# Fitting a minibinder to a lysine-rich face of excinuclease ABC subunit C

How do you cover exposed aromatic rings when they lie among lysines and an arginine? The rings invite nonpolar partners, while their charged neighbours need water or an opposite charge. This site on excinuclease ABC subunit C from Algoriphagus poses that problem to a helical minibinder of 93 residues.

The target sequence: MPCYFYILYSTKLDKFYVGHTCEDLGERVRKHLTNHQGFTSKAKDWELVYFEEYNDKKEAFSRERQVKSWKSKKRIKELIESKS

The starting binder: GDEDEDEEDEDEIFELVDDIIDLAEFLADMARSMSSAEIASVIRMLRSSLMQLVRFMRSGRTAEFARERFRELMGTLRENNPDLYRIFIRILQ

Here is the predicted structure of the unmutated complex.
């Protein structure tokens, strides 16, 4: 089963969320919409806006850590726009 | 204003909790296929995020918010990742 690096966006918050999963992406997004603990619990309008497919969880995780390390909304927007 | 600073702190606190949960899940799923060095690296990341959360808990306008998020996090870890829970307890002592 493929693994994914992915980015969600909330218009309500004007914020991005970055993660990885080896689940179906639709299922993973649904779990975020019902999450009560983390950052994504702040809104109910999270939408998938970007993803990359990987064969292996370590690769998807490594990409997530890299993008999180940017700490830059601008760089995340540039990434999303470069692949559209 | 004060509300903007509180919102920024609350966002960072949520991001720390998300980071801890993501790292804990990754470790639980992947530890059997990881080298000792890889495991140590993930533990170091977990410790760093925990200590940042603890700093929020100790002072400031959002300290009670951070404490509440911490209590929820520790409950989740105790149930779902008891080995990591015990590590966190040792770090906090």
């Amino acid at each position: 089963m493929p693994c994914y690096f992915y980015i969600l966006y909330s218009t309500k918050l004007d914020k991005f969320y970055v993660g990885h999963t080896c689940e179906d992406l639709g299922e993973r997004v649904r779990k975020h919409l019902t999450n009560h603990q983390g950052f994504t619990s702040k809104a109910k309008d999270w939408e998938l806006v970007y993803f990359e497919e990987y064969n292996d969880k370590k690769e998807a995780f490594s990409r997530e850590r890299q993008v999180k390390s940017w700490k830059s909304k601008k760089r995340i927007k540039e990434l999303i726009e470069s692949k559209s | 204003g004060d509300e903007d600073e509180d919102e920024e702190d609350e966002d960072e606190i949520f991001e720390l909790v998300d980071d801890i949960i993501d790292l804990a899940e990754f470790l639980a799923d992947m530890a059997r296929s990881m080298s000792s060095a890889e495991i140590a690296s993930v533990i170091r990341m977990l410790r760093s995020s925990l200590m940042q959360l603890v700093r929020f808990m100790r002072s400031g306008r959002t300290a009670e918010f951070a404490r509440e998020r911490f209590r929820e996090l520790m409950g989740t870890l105790r149930e779902n990742n008891p080995d990591l829970y015990r590590i966190f307890i040792r770090i906090l002592q």

Every structure and binding outcome here comes from computation, not measurement.

The binder's first helix runs from the target's Phe39 to a target helix bearing Lys57, Lys58, Phe61, Glu64, Arg65 and Lys68. Each mutant is made from, and compared with, the best design so far, called the baseline.

## The rim and the Phe61 patch

S33Y replaces a loop serine that has a backbone hydrogen bond with the target's Lys58. It is predicted to be neutral and is not kept. Tyrosine preserves the bond, which probably depends little on the side chain.

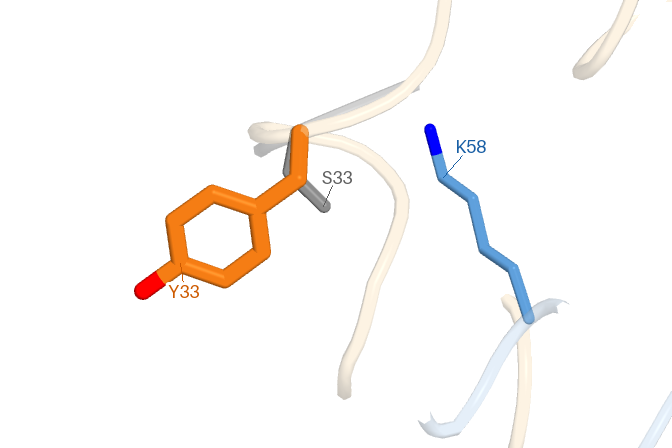
S33Y beside target Lys58, with the old side chain gray, the new one orange and the target blue. Here and below, any dashes link polar atoms that lie close in one sampled model; the text goes by what most predictions agree on, which may be fewer bonds.

E25P/T76Q changes a first-helix glutamate with no lasting target contact and a third-helix threonine hydrogen-bonded to the target's Gln37. The predicted effect is strongly negative, and no reliable complex emerges. Proline, which interrupts a helix's backbone hydrogen bonds, is the likelier culprit, though neither replacement is tested alone.

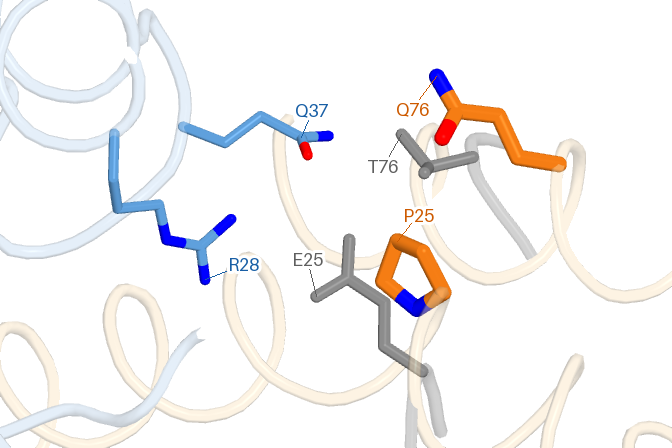
E25P/T76Q laid onto the earlier pose, near target Arg28 and Gln37.

F26Y/E72R alters a ring lying against the target's Lys57, Lys58 and Phe61, plus a third-helix glutamate that grazes target Gln37. Computed binding goes up, and this mutant becomes the baseline. Both new residues keep the old partners, while binder Asp22 gains a salt bridge to target Arg65. A ring with a polar tip may suit the lysine-lined patch, but the credit cannot be divided between the replacements.

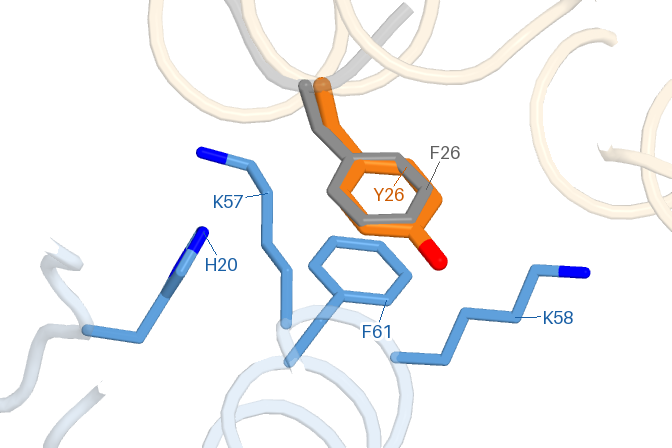
F26Y among target His20, Lys57, Lys58 and Phe61.

## The middle of the first helix

D22Y/S33N changes the loop serine at target Lys58 along with binder Asp22, which pairs with the target's Arg65 and Lys68 but lies near its like-charged Glu64. The pair is predicted to weaken binding greatly. The loop bond survives, and Tyr22 hydrogen-bonds to target His20 and Glu64 and rests against Phe61. However, the salt bridges go, and binder Tyr26 loses target Lys58, suggesting that the added bulk disturbs the fit nearby.

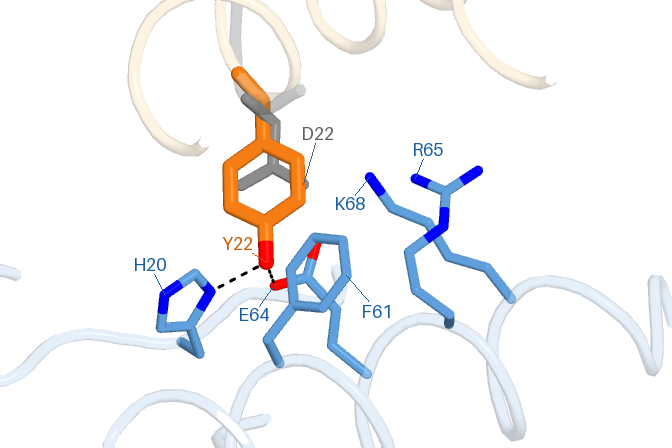
D22Y with target His20, Phe61, Glu64, Arg65 and Lys68.

L23I/M34Y replaces a leucine nestled against the target's Phe61 and Arg65 and a loop methionine that skims its Lys58. Computed binding drops sharply. Those contacts persist, while binder Met30 loses target Lys57 and binder Met45 reaches target Phe61. Such modest shifts do not explain so large a loss.

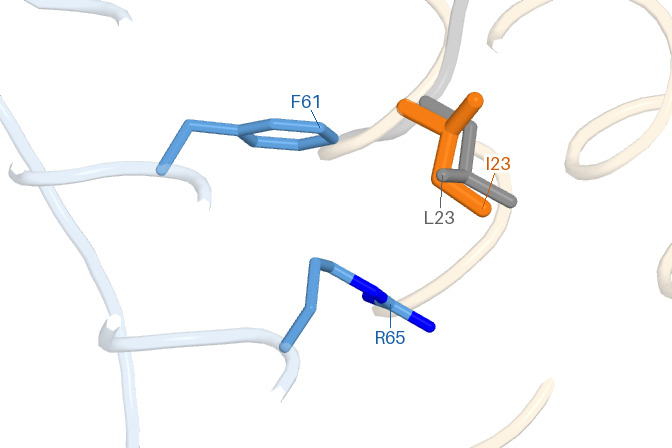
L23I against target Phe61 and Arg65.

D22L/Y26W swaps the aspartate facing target Arg65 and Lys68 and the tyrosine covering the target's Phe61 patch. This mutant is predicted to be very harmful, and the binder cannot be placed with confidence. Two larger side chains about a turn apart may crowd the interface.

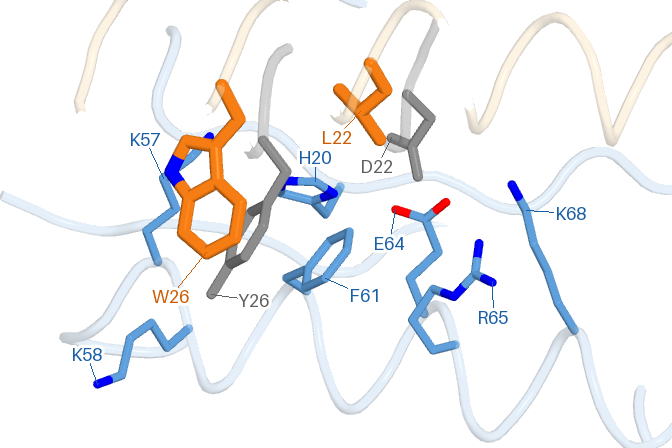
D22L/Y26W near target His20, Lys57, Lys58, Phe61, Arg65 and Lys68.

D19N/Y26W combines the same ring enlargement with an amide in place of binder Asp19, another salt-bridge partner of the target's Arg65 and Lys68. The predicted effect is large and negative. Trp26 keeps the tyrosine's partners, but Asn19 manages only a hydrogen bond to target Arg65, with which binder Leu23 loses contact. Lost charge, extra bulk or both could be responsible.

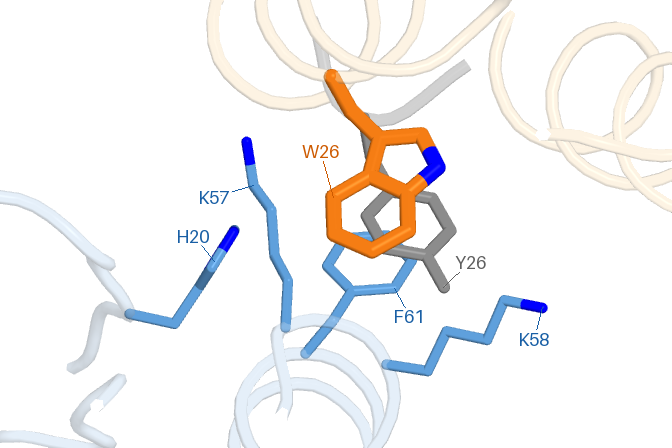
Y26W with target His20, Lys57, Lys58 and Phe61.

Y26W/M30F enlarges two binder residues that share the target's Lys57 and Lys58, the first also covering its Phe61. Computed binding goes far down. Trp26 loses target Lys57, Phe30 loses target Lys58, and the binder's Asp22 and Leu23 both give up contacts with target Arg65. Tryptophan now features in three heavy losses, so it probably fits poorly, although it never appears alone.

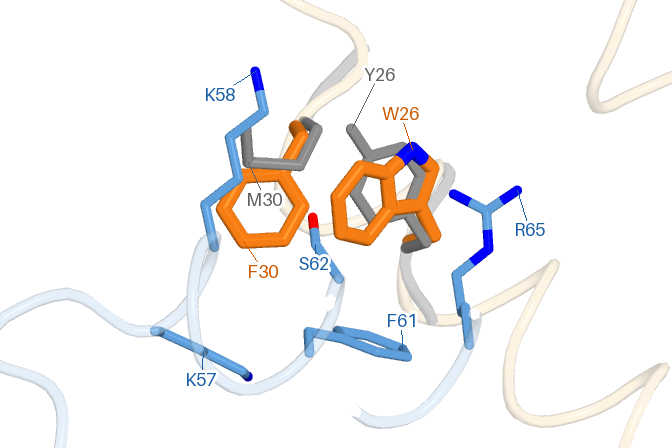
Y26W/M30F near target Lys57, Lys58, Phe61 and Arg65, with the old binder laid onto the new pose.

## The loop and the second helix

S33Y returns on the F26Y/E72R baseline, where the serine still has its backbone bond with target Lys58. Computed binding is about the same, so serine stays. The bond again survives, and the ring finds no additional partner.

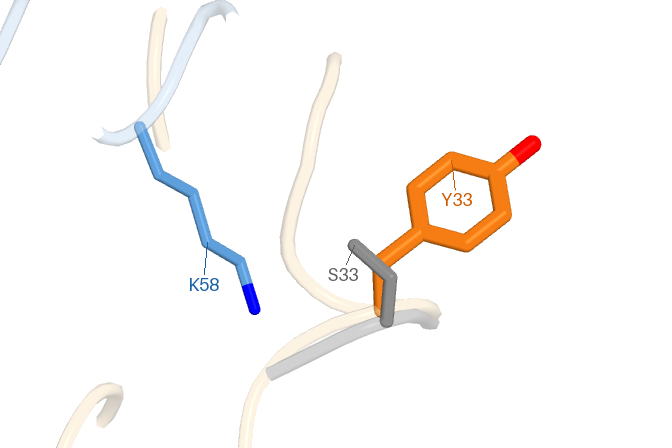
S33Y next to target Lys58.

M34I replaces the loop methionine that brushes target Lys58. It is predicted to be harmless, and the baseline stands. Isoleucine makes equally faint contact, although binder Asp29 now leans on target Lys57. This position seems to contribute little directly.

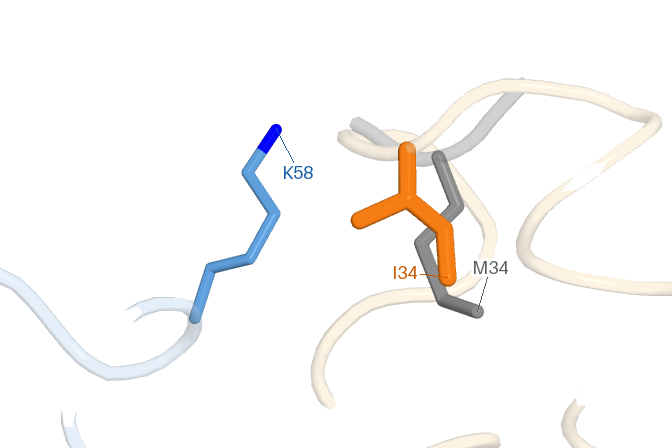
M34I next to target Lys58.

S49R puts arginine in place of a second-helix serine with no consistent target partner. The replacement is predicted to strengthen binding and joins the baseline. Arg49 sits near the target's Arg65, where like charges should repel, so the contacts leave this gain unexplained.

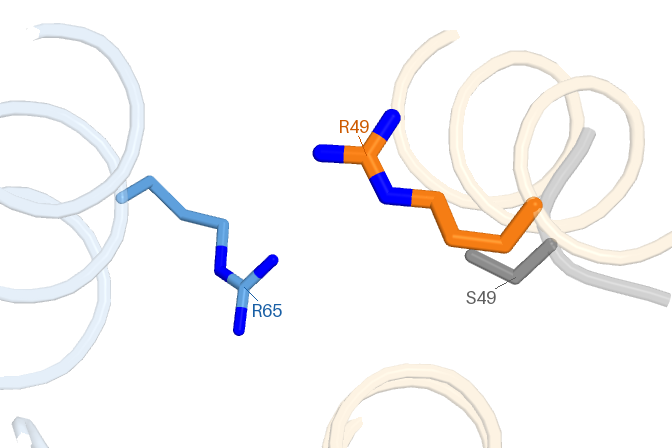
S49R near target Arg65.

## Along the first helix, from Phe61 to Phe39

L23Q/Y26L changes two binder residues on target Phe61, the leucine also touching target Arg65 and the tyrosine target Lys57 and Lys58. It is predicted to be highly deleterious, with no dependable binding pose. Making one side chain polar and removing the other's ring plausibly strips away too much nonpolar cover.

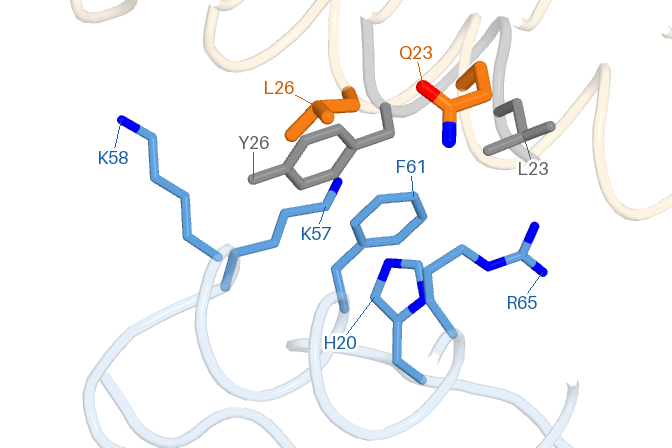
L23Q/Y26L around target Lys57, Lys58, Phe61 and Arg65.

D19G removes a side chain that forms salt bridges with the target's Arg65 and Lys68. Computed binding falls steeply. Glycine holds no stable contact, and the losses spread: binder Asp22 loses its bridge to target Arg65, while binder Asp11 and Glu15 stop packing against target Lys42 and Phe39, respectively. Binder Arg72 settles against target Gln37 without making up the difference. Together with the D19N mutant, this suggests that the charge matters, though glycine may also loosen the helix.

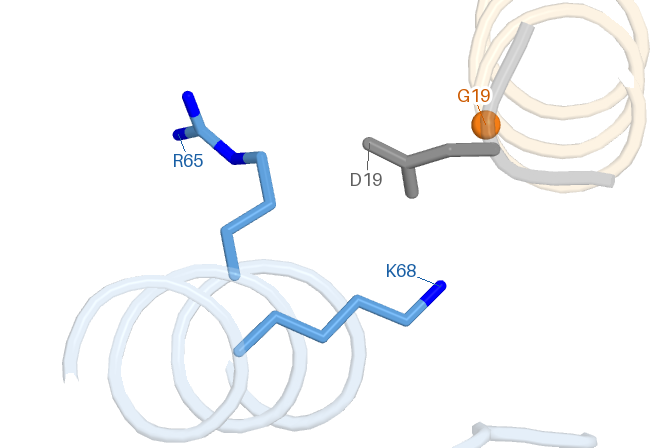
D19G facing target Arg65 and Lys68.

E15L exchanges a glutamate lying against the target's Phe39 for leucine. The predicted effect is positive, and the replacement is carried forward. Leu15 touches both Phe39 and Tyr17 of the target. A nonpolar side chain probably suits those rings better than a carboxylate, which is costly to shield from water.

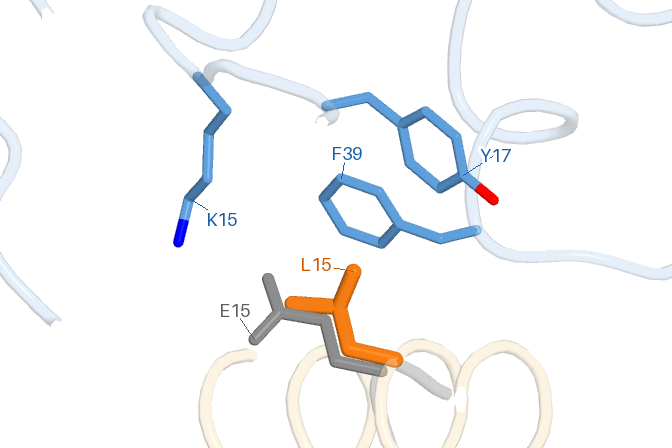
E15L with target Lys15, Tyr17 and Phe39.

## Between the target's His20 and Glu64

D22Y/E38Q removes two binder acids. In this baseline, Asp22 hydrogen-bonds to target His20 besides bridging to target Arg65 and Lys68, while second-helix Glu38 pairs with target Lys58. The mutant is predicted to weaken binding severely, and its placement is uncertain. Tyrosine may again be too bulky, and losing the Glu38 salt bridge could add to the cost.

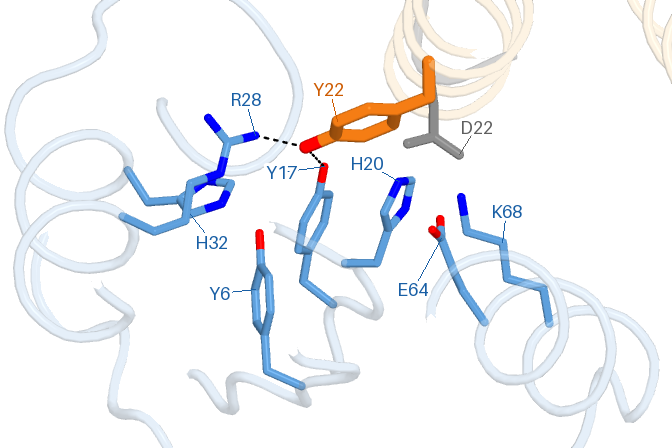
D22Y with target residues including Tyr17, His20, Glu64 and Lys68.

D22E/L23Y lengthens that same aspartate and puts a ring where leucine meets the target's Phe61 and Arg65. Computed binding goes down. Glu22 retains both salt bridges but loses the bond to target His20, and Tyr23 keeps the leucine's partners. Binder Glu7 gains a bridge to target Lys42, yet binder Val42 and Met45 lose target Phe61 and Arg65, respectively. The larger residues may be pushing the second helix away.

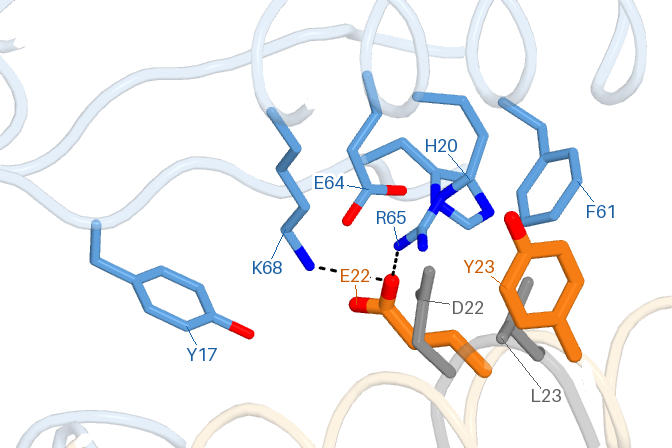
D22E/L23Y among target His20, Phe61, Glu64, Arg65 and Lys68.

D22T puts a small, uncharged residue in place of the aspartate bonded to target His20, Arg65 and Lys68. It is predicted to be neutral, so aspartate remains. Thr22 only grazes those three residues and target Glu64, which now has binder Asp19 close by. The salt bridges at position 22 thus appear dispensable, perhaps because repulsion from Glu64 offsets them. Size may explain the other mutants here better than charge, although each carries a second replacement.

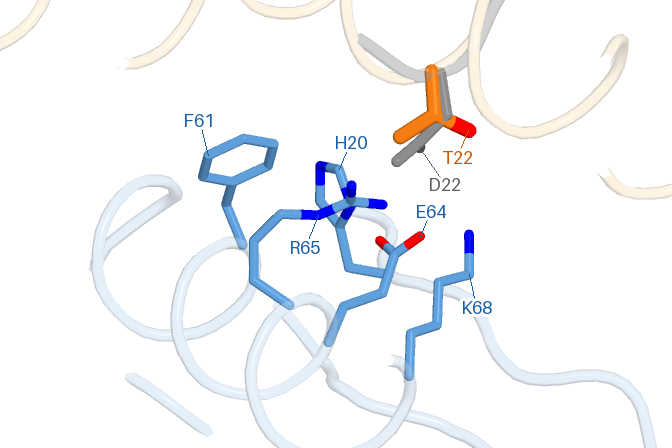
D22T with target His20, Phe61, Glu64, Arg65 and Lys68.

## The whole interface

The best design carries E15L/F26Y/S49R/E72R: GDEDEDEEDEDEIFLLVDDIIDLAEYLADMARSMSSAEIASVIRMLRSRLMQLVRFMRSGRTAEFARERFRRLMGTLRENNPDLYRIFIRILQ

Its interface is modelled with confidence, and its predicted binding is far better than that of the starting design.

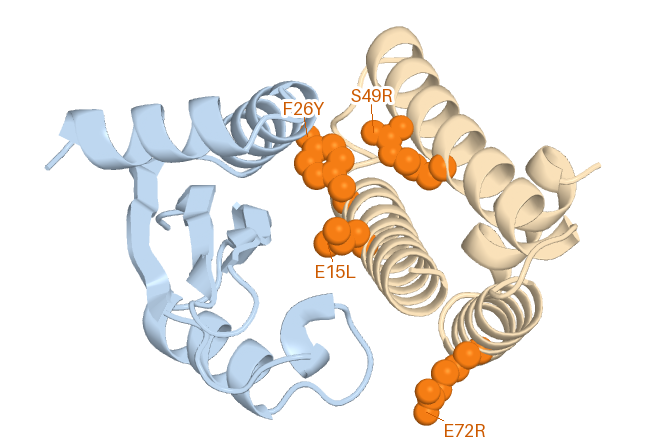
The final complex, with the target pale blue, the binder pale orange and side chains that differ from the start as orange spheres.

The predictions favor an unbroken first helix that meets the target's rings with nonpolar side chains and its positive charges with well-placed acids. Binder Phe14 and Leu15 cover target Phe39, while binder Leu23 and Tyr26 cover target Phe61. Between these patches, binder Asp19 has the strongest case as a necessary acid. Binder Asp11, Asp29 and Glu38 also pair with lysines, though none is tested alone.

Binder position 22 appears to want a small polar residue, with aspartate and threonine faring alike. Arginine is favored over serine at 49 for unclear reasons, and the single loop replacements at 33 and 34 offer no gain. The predictions argue against glycine at 19 and, on the evidence of paired replacements only, against proline at 25, bulky residues at 22, departures from leucine at 23, and tryptophan or leucine at 26.